# Editing a helical minibinder against a four-helix bundle copper-binding protein

The target is a four-helix bundle copper-binding protein from Cyclobacteriaceae.

Target sequence: MKRNELIIKLQECANACFHCADACLHEKDVSHMATCIQTDQVCGSVCLTTSKVLSGTFKEVDDLIKYCAKICGICAEECGKHAHDHCQACAKSCQSCKEACHAYLNN

The binder has 66 residues, forming two helices joined by a loop.

Starting design: DLEDIERLRRAVRSSVERAEESLDEANLSDEIREMLKAEIRAQAQELLDRLDDIAEEIEEEEEAAQ

The predicted pose of the binder on its target:
């Protein structure tokens, strides 16, 4: 996994997380979506920040990428519990991003 | 409803606190840790602002129905 490819995956995952949180706010079962919403908000924030760090001049990024992969795994698991299309899409994006993080670390 | 919105506000604030605790325990540089905290706080505020807008819409609908 090349650095630029990981940056793109992180940005796509952040967008999926923030979209899912917003879509959850408009669902009739919104009170049952609280954990998904807050998990999306944190994961989106972590992915967005990680992409910014990788786009900059930071040299030691491996521990951040490990942390990001962990957060993506938690988000994929939480969103995967919900049948809404936006939740399932978010879960797939988070799983793909977690795999991309590990692929980068295993270069 | 408005009660659900208040529950969500509390949940968002609680998740920020837990995320910041997780970041304090993670093996990260101080600079990166603070970047993550700043982004988490900013996105949480955006979400709280969205919840304010939704609550205002509900209040306006309830007033119009009276």
């Amino acid at each position: 996994m090349k650095r630029n490819e990981l940056i793109i995956k992180l940005q796509e995952c952040a967008n999926a997380c923030f979209h899912c949180a917003d879509a959850c706010l408009h669902e009739k079962d919104v009170s049952h979506m609280a954990t998904c919403i807050q998990t999306d908000q944190v994961c989106g924030s972590v992915c967005l920040t990680t992409s910014k760090v990788l786009s900059g001049t930071f040299k030691e990024v491996d521990d951040l990428i490990k942390y990001c992969a962990k957060i993506c795994g938690i988000c994929a698991e939480e969103c995967g519990k919900h049948a809404h299309d936006h939740c399932q899409a978010c879960a797939k994006s988070c799983q793909s991003c977690k795999e991309a993080c590990h692929a980068y670390l295993n270069n | 409803d408005l009660e659900d919105i208040e529950r969500l506000r509390r949940a968002v604030r609680s998740s920020v606190e837990r995320a910041e605790e997780s970041l304090d325990e993670a093996n990260l540089s101080d600079e990166i840790r603070e970047m993550l905290k700043a982004e988490i706080r900013a996105q949480a505020q955006e979400l709280l602002d969205r919840l304010d807008d939704i609550a205002e819409e509900i209040e306006e609908e309830e007033e119009a129905a009276q």

The site on the target is mostly helical. It runs from Leu25, Val30, Ala34 and Ile37 at one end, past Gln38, Gln41 and Ser45, to Phe58, Asp63, Leu64 and Tyr67 at the other. All structures and changes in binding described here are predictions, not measurements. Each variant is built on the best design so far and compared with it, and all edits are to the binder.

## The helices and their connecting loop

The first variant combines Ser15Asp, Leu28Pro and Leu51Ala. Ser15 rests against target Gln38, Leu28 contacts target Asp63 and Leu64, and Leu51 grazes target Leu25. It ranks far worse than the starting design. No reliable bound structure emerges, so contacts cannot explain the result, although proline may distort the loop.

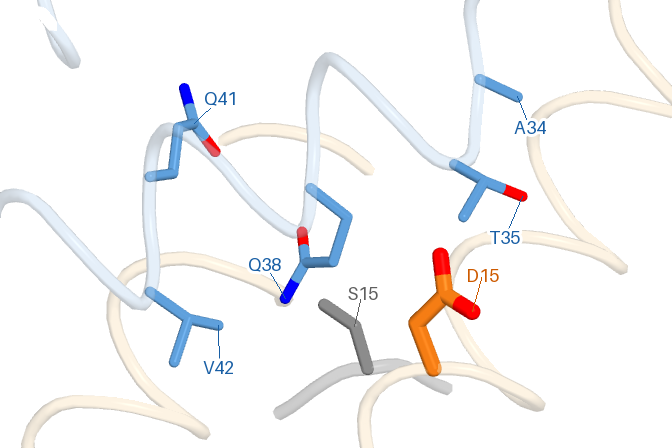
Ser15Asp near target Gln38, Gln41 and Val42, with the old side chain gray, the new one orange and target residues blue. These views use one predicted model apiece and draw its polar contacts as dashes; some don't hold up in repeat predictions, and the text doesn't count them.

Leu28Val shortens the side chain lying against target Asp63 and Leu64, while Ala44Thr enlarges one that skims target Gln41. Predicted binding is weaker. Val28 keeps both partners, but Thr44 makes no lasting contact. Binder Ile40 and Gln43 lose their links to target Gln41, and binder Arg50 loses its salt bridge to target Asp22, suggesting that the second helix shifts.

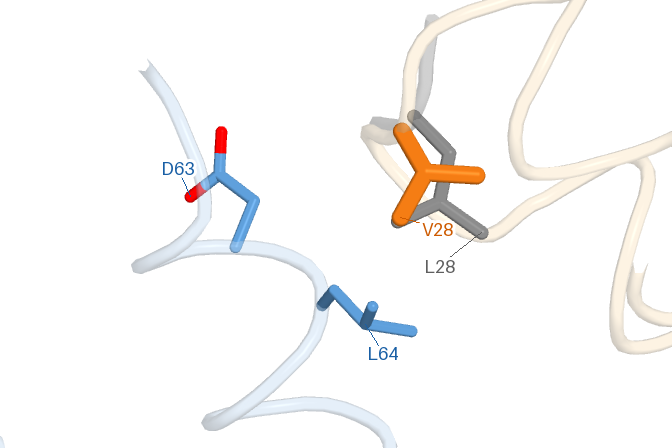
Leu28Val beside target Asp63 and Leu64.

Leu8Ser and Ile54Leu replace a residue touching target Ala34 and one just reaching target Leu25. This variant ranks worse. Ser8 only brushes target Val30, while Leu54 remains marginal. A small polar side chain probably covers this nonpolar patch poorly.

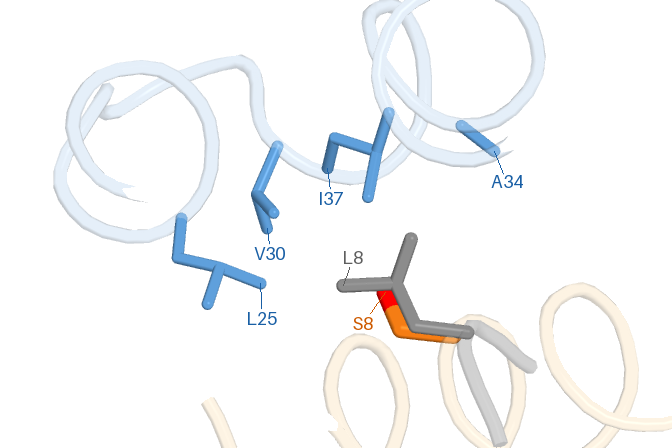
Leu8Ser among target Leu25, Val30, Ala34 and Ile37.

Ala19Gly, Glu39Gln and Leu47Phe come together. Ala19 contacts target Val42, Glu39 lies on target Ser45 and Leu48 and pairs with Lys52, and Leu47 meets target Leu25 and Ile37. The combination weakens predicted binding. Phe47 adds target Ala21 and Gln41, but Gly19 has no stable partner and Gln39 retains only target Ser45. The lost salt bridge and glycine's flexibility may outweigh the added packing.

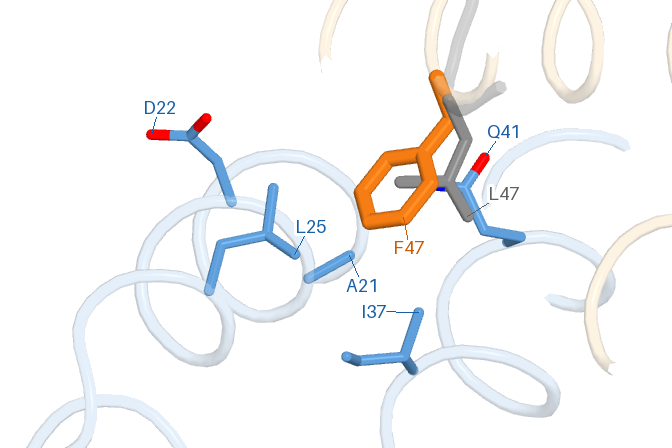
Leu47Phe with target Ala21, Leu25, Ile37 and Gln41.

Ala26Leu enlarges a loop residue resting on target Tyr67. The ranking is essentially unchanged. Leu26 keeps that contact, but hydrogen bonds from binder Ser22 to target Tyr67 and from binder Asn27 to target Asp63 disappear, perhaps offsetting any extra burial.

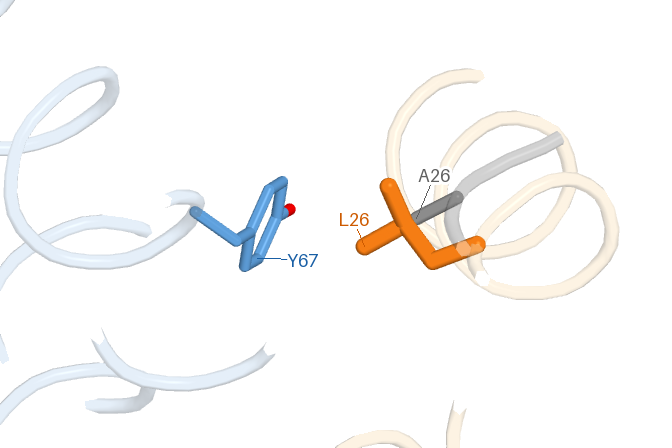
Ala26Leu beside target Tyr67.

The next variant carries Asn27Leu, Ile40Leu and Gln43Leu. Asn27 hydrogen-bonds to target Asp63, Ile40 touches target Ser45 and makes a backbone hydrogen bond with Gln41, and Gln43 contacts target Phe18 and Gln41. Predicted binding is much weaker. Leu27 still touches target Asp63, Leu40 meets target Val42 and Ser45, and Leu43 meets target Phe18 and Ser45. Both hydrogen bonds are gone, a plausible cost, though no edit is isolated.

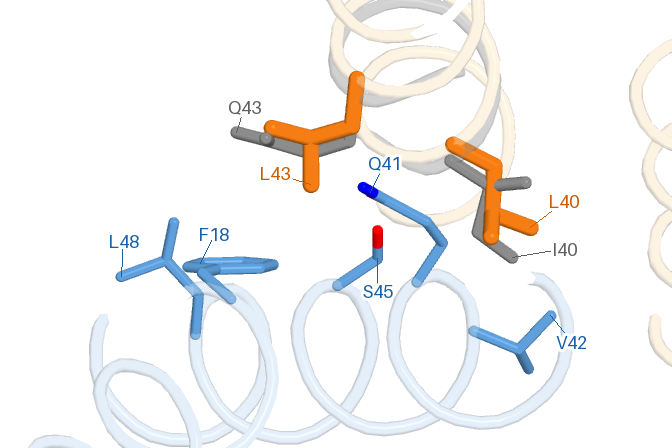
Gln43Leu and Ile40Leu facing target Phe18, Gln41, Val42 and Ser45.

## The first helix and the surface around target Tyr67

Leu8Val trims the side chain that contacts target Ala34. It ranks better and becomes the best design so far. Val8 now sits against target Val30 and Ile37, suggesting that a compact nonpolar group fits this patch more comfortably.

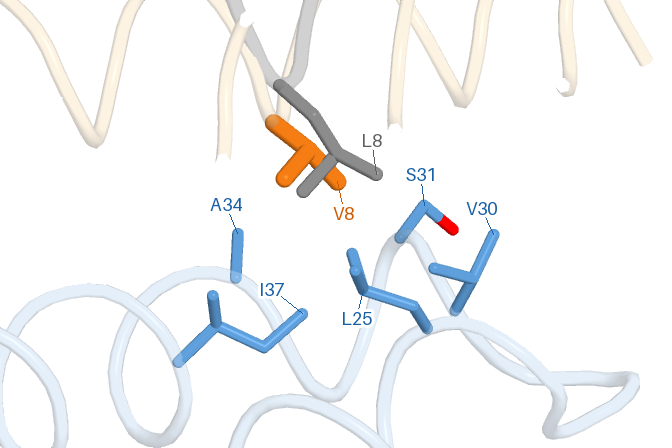
Leu8Val among target Val30, Ala34 and Ile37.

Ser15Tyr places an aromatic ring where serine touches target Gln38. Predicted binding weakens. Tyr15 spreads across target Gln38, Gln41 and Val42, but binder Ala19, Asn27 and Leu36 lose packing against target Val42, Asp63 and Leu64, respectively. The ring may prop the neighboring surfaces apart.

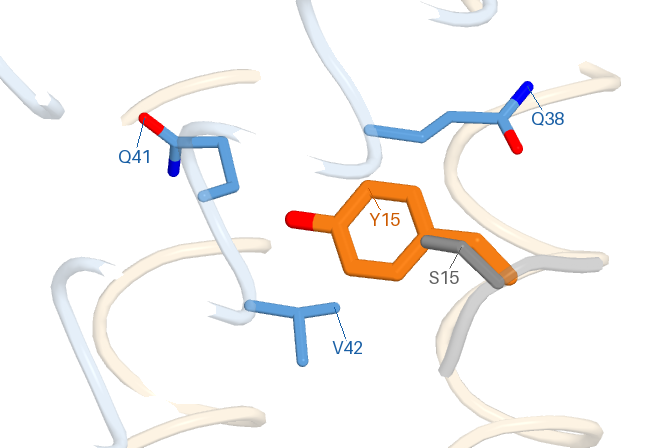
Ser15Tyr facing target Gln38, Gln41 and Val42.

Ala26Asp adds a charge beside target Tyr67, and Gln43Asn shortens the residue on target Phe18 and Gln41. The pair ranks worse. Both positions keep their partners, and Asn43 gains a hydrogen bond to target Ser45, but binder Ser22 and Asn27 lose theirs. Ala26Leu loses the same bonds without penalty, so repulsion from target Asp63 or the shorter reach of Asn43 seems a likelier cause.

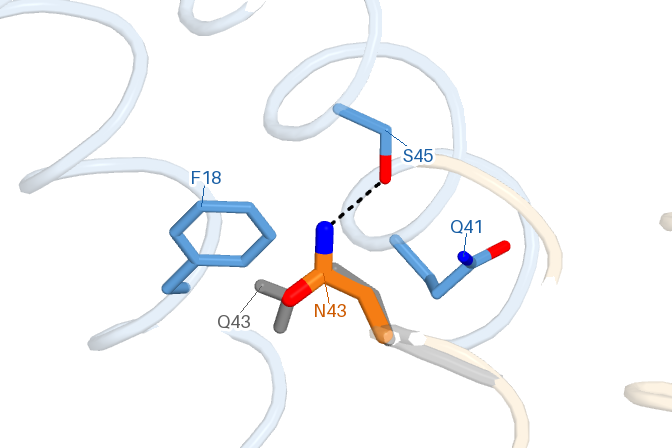
Gln43Asn with target Phe18, Gln41 and Ser45.

Leu23Val and Ala26Gln alter two residues that lie against target Tyr67. Predicted binding is stronger, and both edits are carried forward with Val8. Val23 and Gln26 stay on the ring, and binder Ser22 now packs there too, although binder Asn27 loses packing against target Asp63. Together, the edits may seat the tyrosine more snugly.

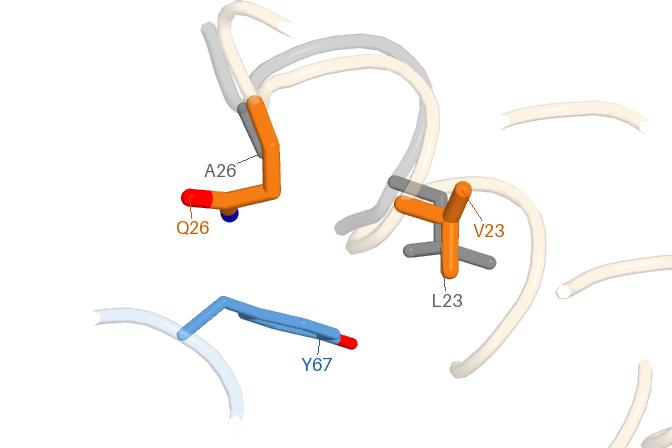
Leu23Val and Ala26Gln around target Tyr67.

## The two ends of the site and target Gln38

Leu28Phe changes the residue on target Asp63 and Leu64, while Leu51Ser and Ile54Val shrink two that now rest on target Leu25. The variant ranks about the same. Phe28 additionally reaches target Tyr67, Ser51 nearly leaves target Leu25, and Val54 moves to target His26. Gains and losses may cancel.

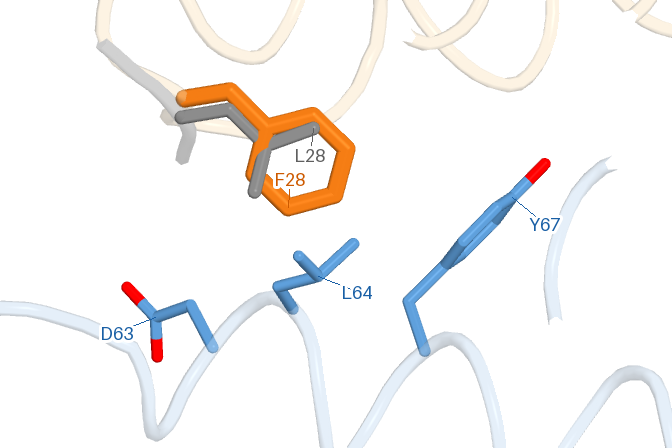
Leu28Phe with target Asp63, Leu64 and Tyr67.

Arg18Asn replaces a residue that only grazes target Gln38. Predicted binding hardly changes. Asn18 has no persistent partner, so this position probably contributes little here.

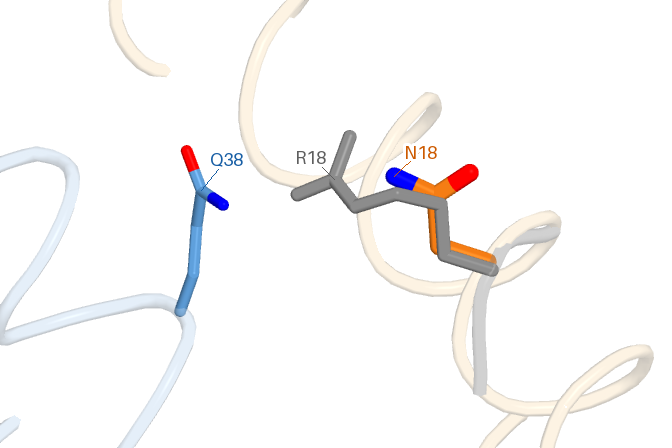
Arg18Asn near target Gln38.

Ala11Leu enlarges a residue skimming target Ala34 and Gln38, and Ser15Lys lengthens its neighbor on that glutamine. The result ranks worse. Leu11 settles on target Ala34 and Lys15 on target Gln38, but binder Ser22 and Leu36 lose packing against target Tyr67 and Leu64. Added bulk on successive turns may tilt the binder.

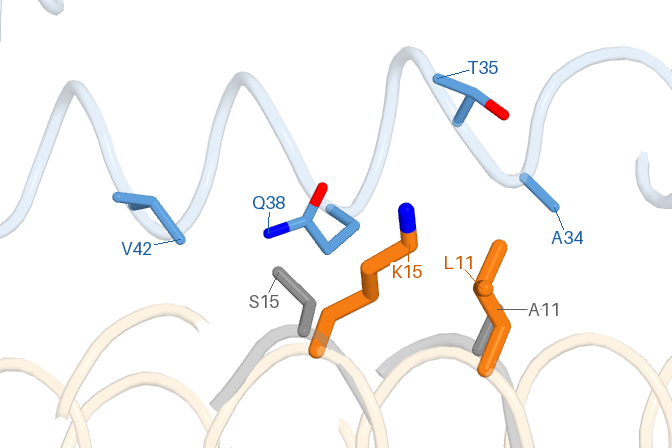
Ser15Lys and Ala11Leu facing target Ala34, Thr35, Gln38 and Val42.

Val8Phe, Asn27Gln and Arg50Val follow. Val8 contacts target Val30, Asn27 hydrogen-bonds to target Asp63, and Arg50 forms a salt bridge with target Asp22 and a hydrogen bond with His26. Predicted binding is weaker. Phe8 covers target Val30, Ser31 and Ala34, Gln27 scarcely reaches target Asp63, and Val50 trades both polar links for contact with target Leu25. The lost charge pair or crowding by the ring could be responsible.

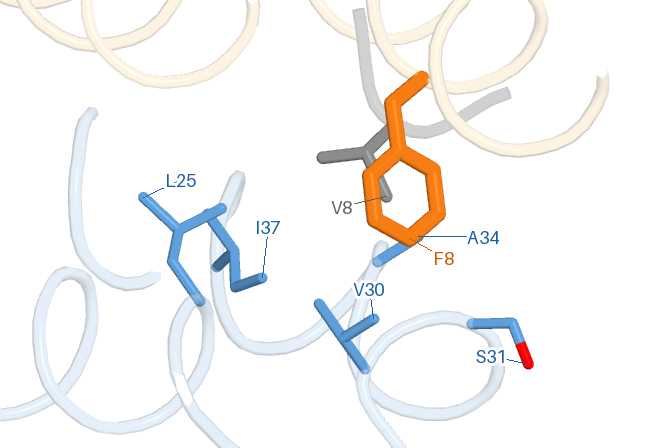
Val8Phe among target Val30, Ser31 and Ala34.

Asn27His alone replaces the loop's hydrogen-bonding partner for target Asp63. The ranking holds steady. His27 makes only glancing contact with that aspartate, which suggests the bond is dispensable.

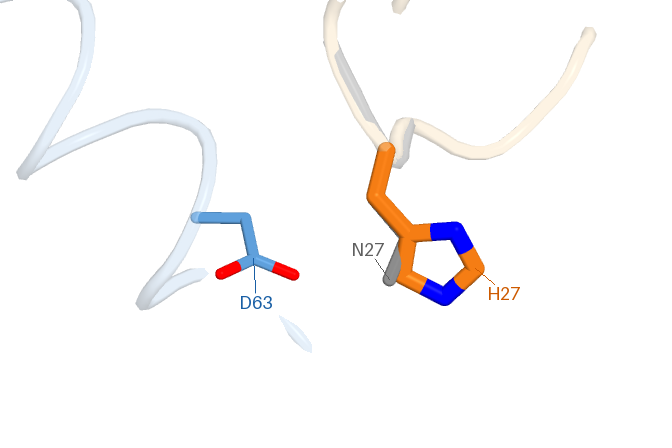
Asn27His beside target Asp63.

Leu28Phe is next tried alone, where leucine contacts target Asp63 and Leu64. Predicted binding stays about level. The ring adds target Tyr67, but binder Ser22 stops packing there, binder Asn27 loses its hydrogen bond, and binder Leu47 leaves target Leu25. The exchange appears even.

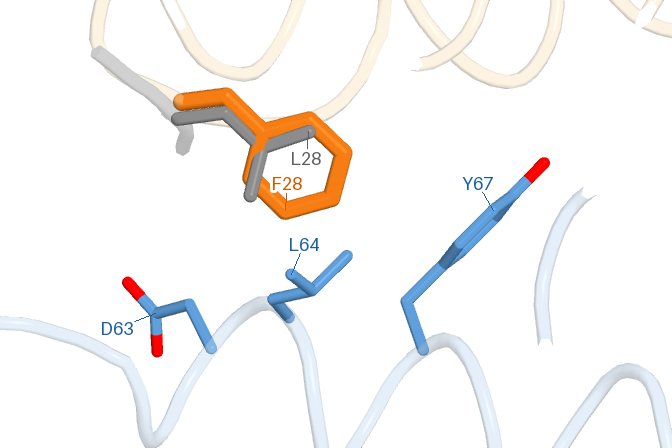
Leu28Phe beside target Asp63, Leu64 and Tyr67.

Another variant combines Arg7Tyr, Leu28Phe and Arg50Lys. Arg7 has no regular partner, Leu28 lies on target Asp63 and Leu64, and Arg50 engages target Asp22 and His26. It ranks better, and all three edits are kept. Tyr7 gains target Ser31 and Ala34, and Phe28 again adds target Tyr67. Lys50 gives up the hydrogen bond but preserves the salt bridge and touches target Leu25. Since Leu28Phe alone is neutral, the gain likely involves Tyr7, Lys50 or the combination.

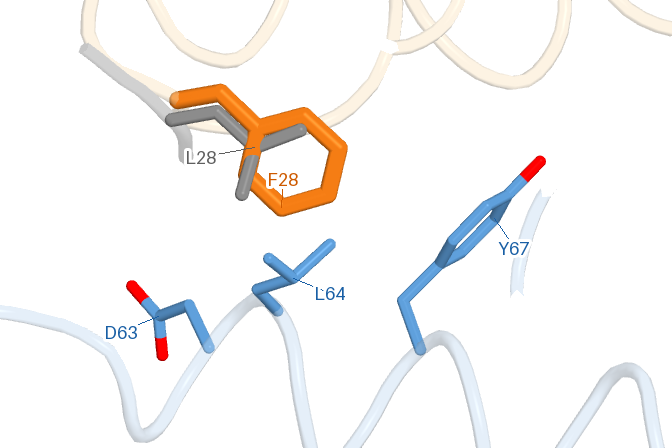
Leu28Phe against target Asp63, Leu64 and Tyr67.

Ala11Gly and Ser15Lys change two residues now on target Gln38, while Ile40Phe changes one engaging target Gln41 and Ser45. Predicted binding is comparable. Gly11 largely withdraws, Lys15 spans target Gln38 and Val42, and Phe40 covers target Val42, Ser45 and Val46 without the backbone hydrogen bond. New packing may simply replace what is lost.

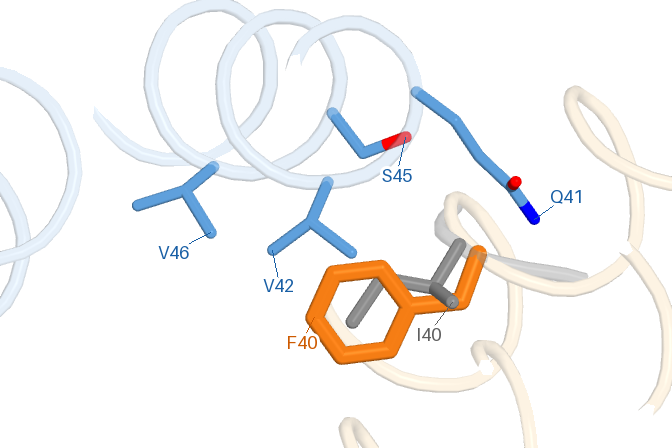
Ile40Phe facing target Gln41, Val42, Ser45 and Val46.

## The whole interface

The overall best design carries Arg7Tyr, Leu8Val, Leu23Val, Ala26Gln, Leu28Phe and Arg50Lys. It ranks far better than the start, and its interface is predicted with confidence.

Final design: DLEDIEYVRRAVRSSVERAEESVDEQNFSDEIREMLKAEIRAQAQELLDKLDDIAEEIEEEEEAAQ

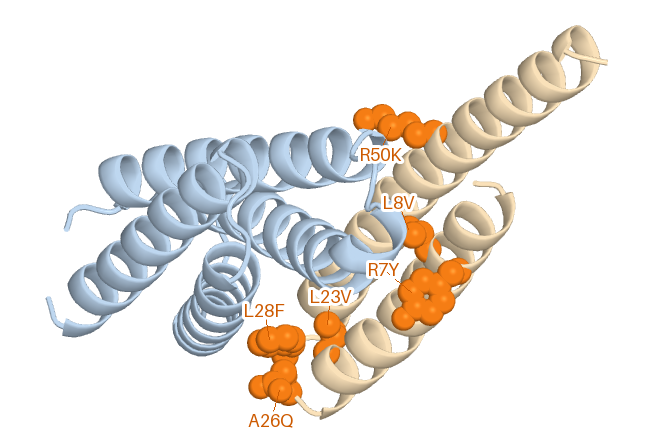
The final complex, with the target pale blue, the binder pale orange and side chains that differ from the start as orange spheres.

The predictions favor close packing at both ends of the site. Near target Val30 and Ala34, they prefer a compact nonpolar valine at binder position 8, the only gain traced to a single edit. Binder Tyr7 at that end, and Val23, Gln26 and Phe28 around target Tyr67, are supported only in combinations. Binder Ile32, Met35 and Leu36 cover the nonpolar surface around target Val53, Phe58 and Leu64, though no variant tests them.

Between the ends, the favored designs keep binder positions 11, 15 and 19 small, and retain binder Ile40 and Gln43 against target Gln41. They also match charges, with binder Glu39 opposite target Lys52 and a positive side chain at binder position 50 opposite target Asp22. Binder positions 18 and 27 each tolerate the single edit tried.

The predictions disfavor tyrosine at binder position 15. With less certainty, because the edits come in groups, they also disfavor serine or phenylalanine at 8, aspartate at 26, proline or valine at 28, and removal of either salt bridge. Extra bulk appears to offer little on this target when it displaces contacts elsewhere.